# Fitting a minibinder to a loop-rich surface

How does a small helical protein grip a surface made largely of loops? This site, on a DUF1697 domain-containing protein from a Bdellovibrionales bacterium, mixed polar groups and positive charges with a few valines and tyrosines. A binder had to cover the greasy parts while compensating the polar ones for the water they lost.

The target: MKTHIALLRGINVSGQKSVKMDKLRTLCEKLGFKEVMTYVQSGNIVLKSPLSAPGVEKKLMAGIKKTFGFDVPVLVFSPADFSKVLKGSPYAKQKGVALDRLYVTFLAKPAPKAGLQKLGAISSGKDTFTAKGKFVYLHCPEGYGRSKLSNNVVEKALGLLATTRNWKTINELLEMSKS

The starting 94-residue minibinder: SSGLSPEDRAFLEERLDQMFDALDAGDKAAFSRVRRAAYQGFLRRVEESGRISAGEAAILRLFAALNEFYGEGNLDDFEIQDFLRRLVEAVDAA

This is the structural model for those sequences.
Amino acid sequence: MKTHIALLRGINVSGQKSVKMDKLRTLCEKLGFKEVMTYVQSGNIVLKSPLSAPGVEKKLMAGIKKTFGFDVPVLVFSPADFSKVLKGSPYAKQKGVALDRLYVTFLAKPAPKAGLQKLGAISSGKDTFTAKGKFVYLHCPEGYGRSKLSNNVVEKALGLLATTRNWKTINELLEMSKS
Amino acid sequence: SSGLSPEDRAFLEERLDQMFDALDAGDKAAFSRVRRAAYQGFLRRVEESGRISAGEAAILRLFAALNEFYGEGNLDDFEIQDFLRRLVEAVDAA
């Protein structure tokens, strides 16, 4: 049994693709996943399965489509991946940086250099980003709601499936994965 | 494109600014008052017009989703910020 952290992309935020967390947990149990936990409304799932991360992604996407009737992209990572994300932020180590202004955009594949150049041309104001592999670290000193570095903007610039979470959620998911 | 009258656009933009200011101040009571008033005020304006554009419908759906999930106490600060960002984008596009 392996512990997986699954991140759903784009549920519960448009008035479309409504997914209730109790129904999502029930679906995961019906799919054979064990020790299923969710965190907040954005589709953060901690679960156990002998499947690989791509196997969990495929099974969960198929189950969501069958149960809810719409496509929800899913990215699956390990607790080790989340530990690496938390250790790898160039911003979290800087003095004076508020952790509640830090975010990470998780990617399906490593960020292409050309896409990062496009993203850099779009960013403005005090917002900054750093890419390492499948992770784009964001620092938005004025908060995510005012930032132009939205998940959709990152997806378009990089040409990759992406989903974004704040620093607190990443820490909470790692802690939940240890239980 | 302009699915919103200038008056309705100004109404929504002012309420969004007030909601961001309430979040910055940590004032949950102010946020909840403005959030509910913005939705009900905009809904009334749309109802009085007798029709709804695709842009107006998108704005109302975002508010309804925010109100549903915020009222259940299940949104964190990031999710609220993301809702507000999506509302700003929807108002700009309408």

All structures and outcomes here were computed from a model, so they are plausible but untested. At each step, a script mutated the running best binder.

## F20E, E79Q, R86N

Binder F20 lay against target G145 and R146, E79 hydrogen-bonded to target Q41 and S42, and R86 touched target V13. With all three mutated, the design ranked far lower. No reliable pose emerged, leaving the cause unresolved.

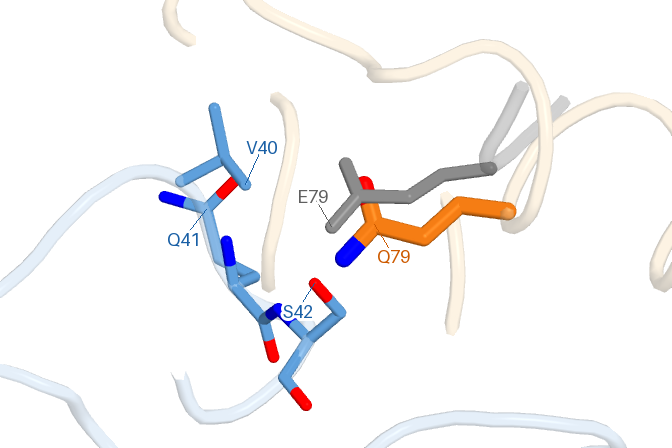
E79Q is shown with the old side chain gray, the new one orange, and target V40, Q41 and S42 blue. In every panel, a dashed line is a polar contact in that particular model; some don't hold up in repeat predictions, and the text doesn't count them.

## L62F, R85E, R86K

L62 grazed target V13 and S14, R85 rested on target Y144, G145 and S150, and R86 met V13. These mutations were computed to be strongly unfavorable. The binder's placement became uncertain, with the charge reversal at 85 one possible cause.

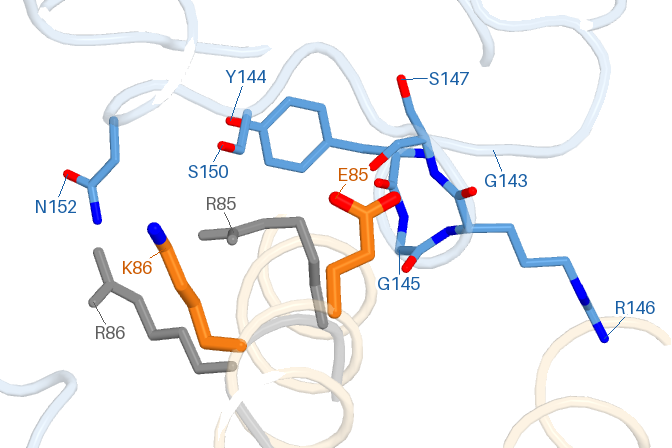
R85E and R86K are overlaid on the earlier pose, near target Y144, G145 and S150.

## F20R, D21E, D82L

F20 and D21 met target R146, through packing and a salt bridge respectively, while D82 touched target Y144. The variant was far inferior by the score and had no dependable pose. The new arginine may have repelled R146.

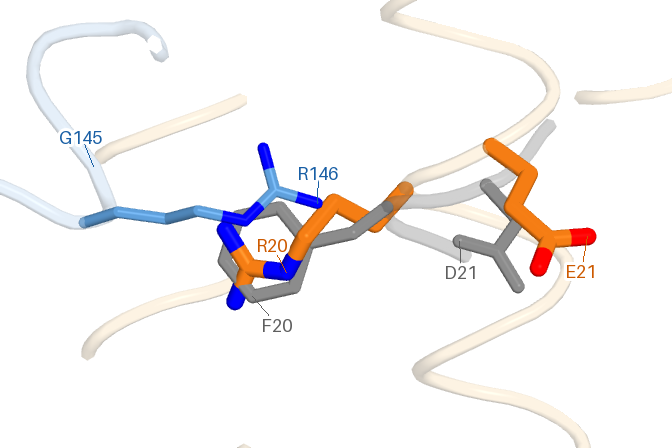
F20R and D21E appear beside target G145 and R146.

## R61T, L62S, F78M, D82I

R61 and L62 brushed the loop around target S14. F78 sat among target Y103, Y144, T164, R165 and N166, and D82 also met Y144. This combination ranked lower. M78 and I82 kept the same neighbors, so the contacts offered no clear explanation.

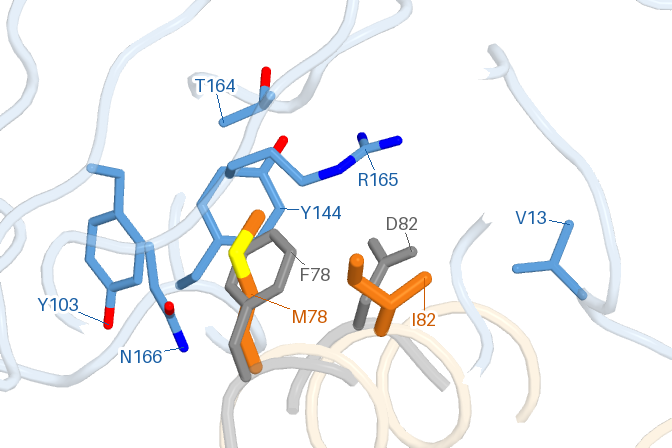
F78M and D82I are drawn with target V13, Y103, Y144 and T164 through N166.

## Q81Y

Q81 lay against target G145 and hydrogen-bonded to its backbone. Tyrosine here was predicted to impair binding severely, and the model could not settle on a pose. A bulky ring probably could not reproduce glutamine's close approach to the backbone.

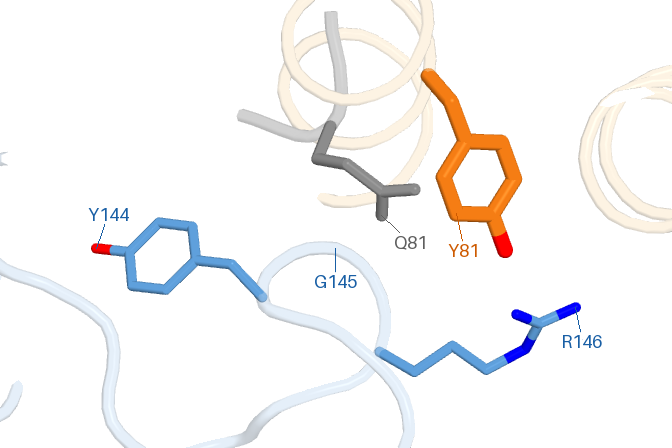
Q81Y is overlaid on the earlier pose beside target Y144, G145 and R146.

## D76T

From a binder loop, D76 touched target V40 and hydrogen-bonded to target T169. The threonine variant ranked lower. That bond disappeared, as did the one from binder E79 to the target Q41 backbone, suggesting that aspartate helped seat this stretch.

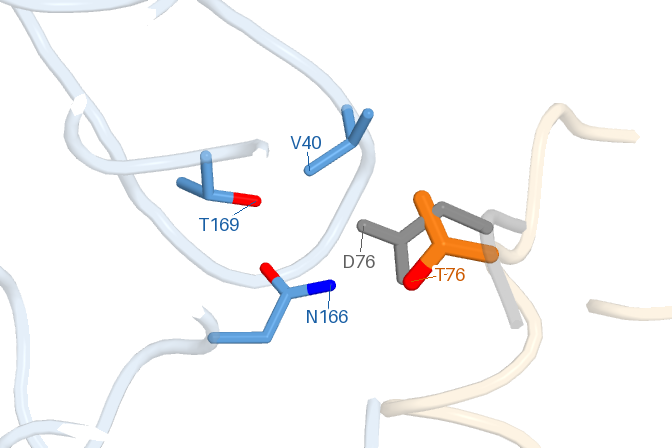
D76T appears with target V40, N166 and T169.

## L62I

L62, on helix 3, only skimmed target V13 and S14. Its isomer, isoleucine, ranked far higher and was carried forward. I62 nestled against S14, while binder R85 gained hydrogen bonds to the backbone of target G145 and R146. Moving the side chain's branch may have subtly improved how the helices sat.

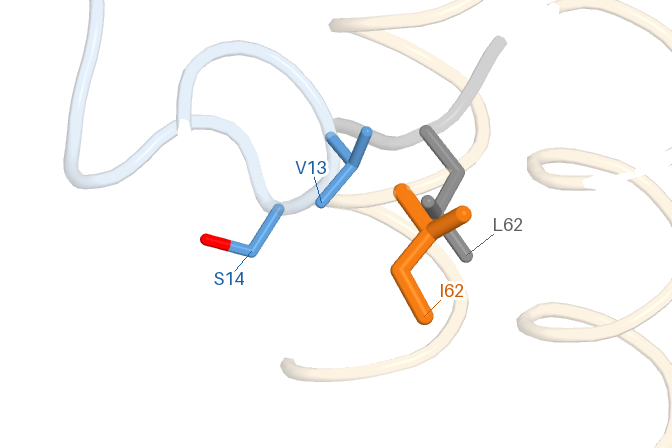
L62I is shown beside target V13 and S14.

## E89N

In the running best, E89 on helix 4 hydrogen-bonded to target S150 and N152. The mutation was computed to be highly unfavorable. Shorter and uncharged, N89 held no lasting contact, probably because it could not reach those partners.

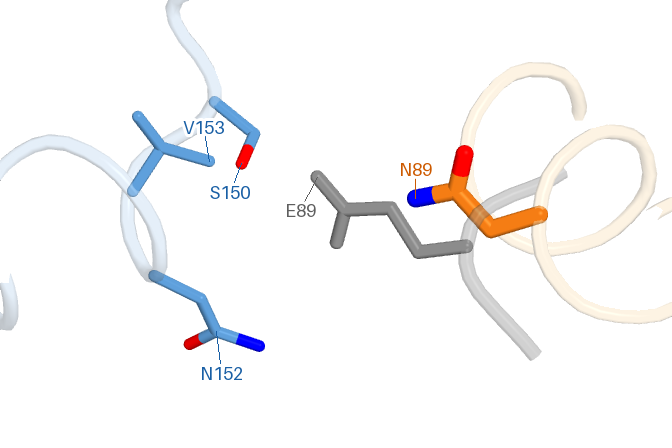
E89N is drawn with target S150, N152 and V153.

## D21I, E68K, F78L, E79W

D21 and E68 formed salt bridges with target R146 and K20, respectively. F78 lay by target Y103 and Y144, and E79 engaged target Q41 and S42. Replacing all four ranked far lower, with no trustworthy pose. Losing three acids opposite a basic surface may have contributed.

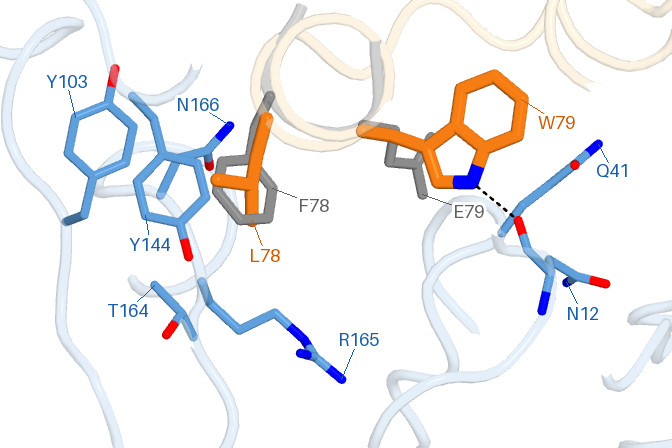
F78L and E79W appear with target residues including N12, Q41, Y103 and Y144.

## A65S, F69H, D82M, R86Y

A65 grazed target N12 and G15, F69 touched N12, D82 met target Y144, and R86 met target V13. Together, these mutations were predicted to improve binding, and all were kept. S65 hydrogen-bonded to the N12 backbone, and H69 stayed against N12. M82 spanned V13 and Y144, while Y86 covered target V13 and S14. Better burial of nonpolar surface plausibly helped, though this step isolated no mutation.

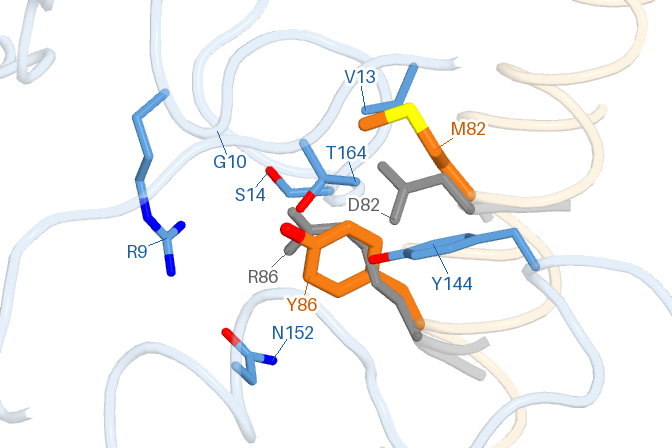
R86Y and D82M are shown with target residues including V13, S14 and Y144.

## N74H, L75N, F78S

Loop residues N74 and L75 leaned on target Q41, and F78 occupied the patch around target Y103 and Y144. The result was far inferior by the score. The binder shifted, and positions 74 and 75 lost steady contact. S78 hydrogen-bonded to Y103, but that apparently could not offset the lost packing.

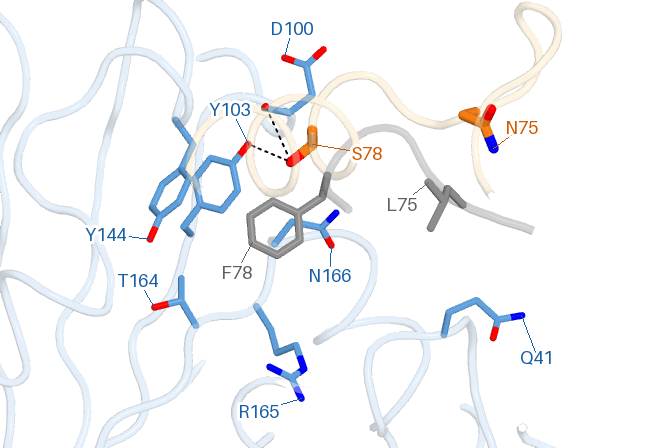
F78S and L75N appear with target residues including Q41, D100, Y103 and N166.

## V34I

V34, on helix 2, had no persistent contact with the target. Isoleucine left the ranking essentially unchanged and was not kept. It too stayed clear of the target, which likely explained the indifference.

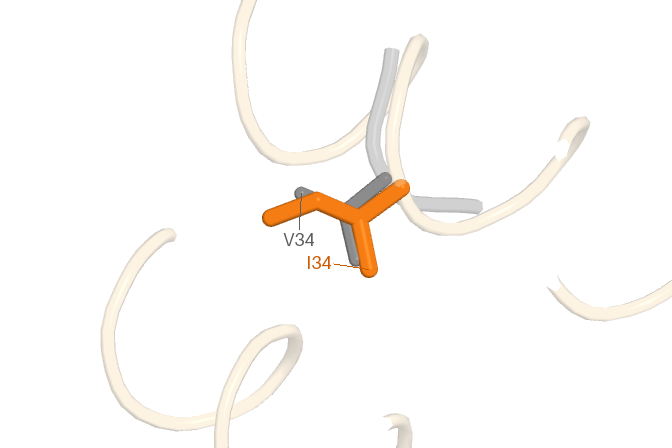
V34I is shown with no target residue close enough to draw.

## F20A, R61A, F78E, R85A

F20 touched target G145 and R146, R61 brushed target G15 and Q16, F78 met the target's tyrosines, and R85 hydrogen-bonded to the target backbone from G145 to S147. This step ranked far lower and yielded no credible pose. Trimming three large side chains while putting charge on an aromatic patch probably cost too much.

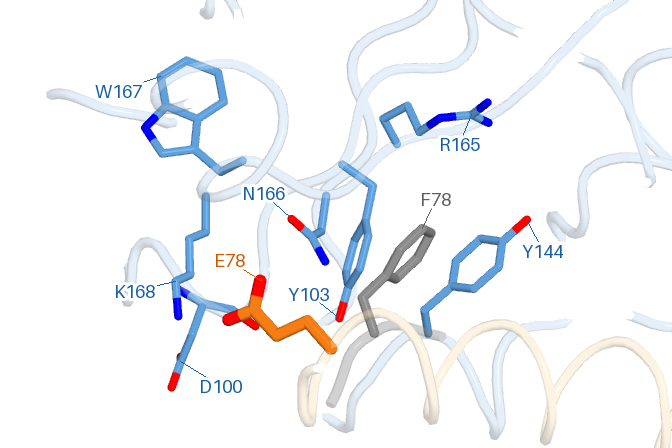
F78E is drawn with target residues including D100, Y103, Y144 and N166.

## Y86R

Y86 covered target V13 and S14. Restoring the original arginine was computed to be unfavorable. R86 hydrogen-bonded to the S14 backbone but lost the packing against V13. This reversal showed that tyrosine contributed in this background, perhaps by shielding the valine.

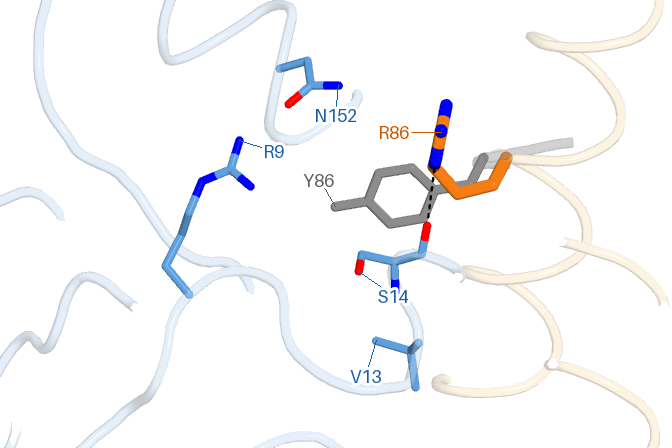
Y86R appears beside target R9, V13, S14 and N152.

## A58Q, H69Y, N74L

A58 had no steady partner, H69 touched target N12, and N74 rested on target Q41. The triple mutant was superior by the score and became the running best. Q58 hydrogen-bonded to target Q16, Y69 to target N12 and S18, and both Y69 and L74 lay against Q41. Either the added reach or the nonpolar packing could have helped.

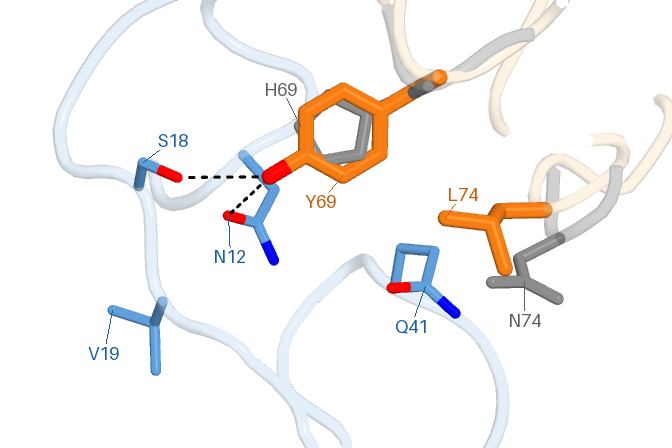
H69Y and N74L are shown with target N12, S18, V19 and Q41.

## E79Y

E79 hydrogen-bonded to the backbone of target Q41 and S42, and to the S42 side chain. Tyrosine ranked lower. It kept the S42 bonds but lost Q41, as did binder Y69 and L74. A compact carboxylate seemed to fit this loop better than a ring.

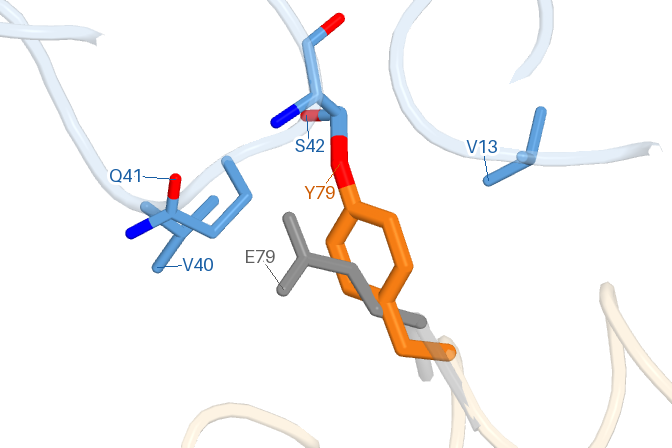
E79Y is drawn with target V13, V40, Q41 and S42.

## Y69L

Y69 hydrogen-bonded to target N12 and S18 and leaned on target Q41. Leucine ranked about the same, and tyrosine stayed. L69 only grazed N12 and Q41, suggesting that tyrosine's bonds added little, although binder S65 may have compensated by regaining its bond to the N12 backbone.

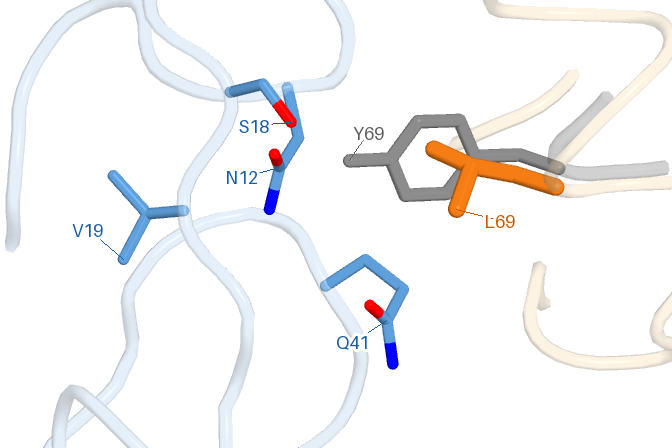
Y69L appears beside target N12, S18, V19 and Q41.

## The overall best design

The best design carried A58Q, L62I, A65S, F69Y, N74L, D82M and R86Y. It ranked far higher than the start, with a confidently predicted interface.

Its sequence: SSGLSPEDRAFLEERLDQMFDALDAGDKAAFSRVRRAAYQGFLRRVEESGRISAGEAQILRIFASLNEYYGEGLLDDFEIQMFLRYLVEAVDAA

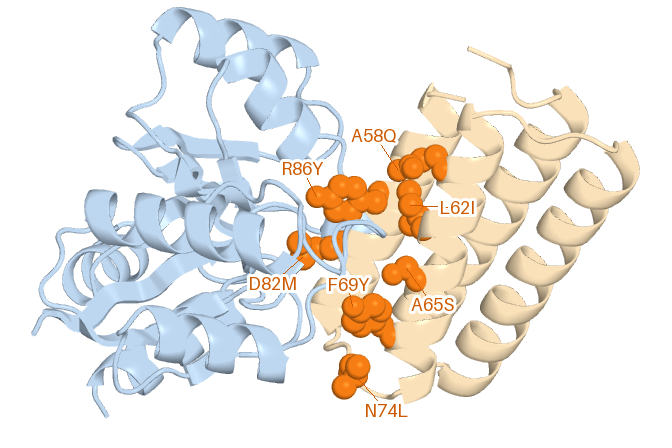
The final complex shows the target in pale blue, the binder in pale orange, and side chains changed from the start as orange spheres.

## What this target wants from a binder

The predictions favored an interface built on binder helix 4, with well-matched polar side chains: glutamate at 79 for target Q41 and S42, glutamine at 81 for the target G145 backbone, and glutamate at 89 for target S150 and N152. Aspartate suited loop position 76. Against the loop holding target V13 and S14, they favored isoleucine at 62 and tyrosine at 86.

Evidence from combined mutations was less direct. It pointed to phenylalanine at 78 and methionine at 82 beside target Y144, arginine at 85 along the target backbone, leucines at 74 and 75 on target Q41, and binder F20 with its neighboring acids facing target R146. Binder positions 34 and 69 tolerated change.

The predictions argued against bulky rings at 79 or 81, a short neutral residue at 89, and threonine at 76. Every combination that replaced binder F20, F78 or R85 also ranked lower.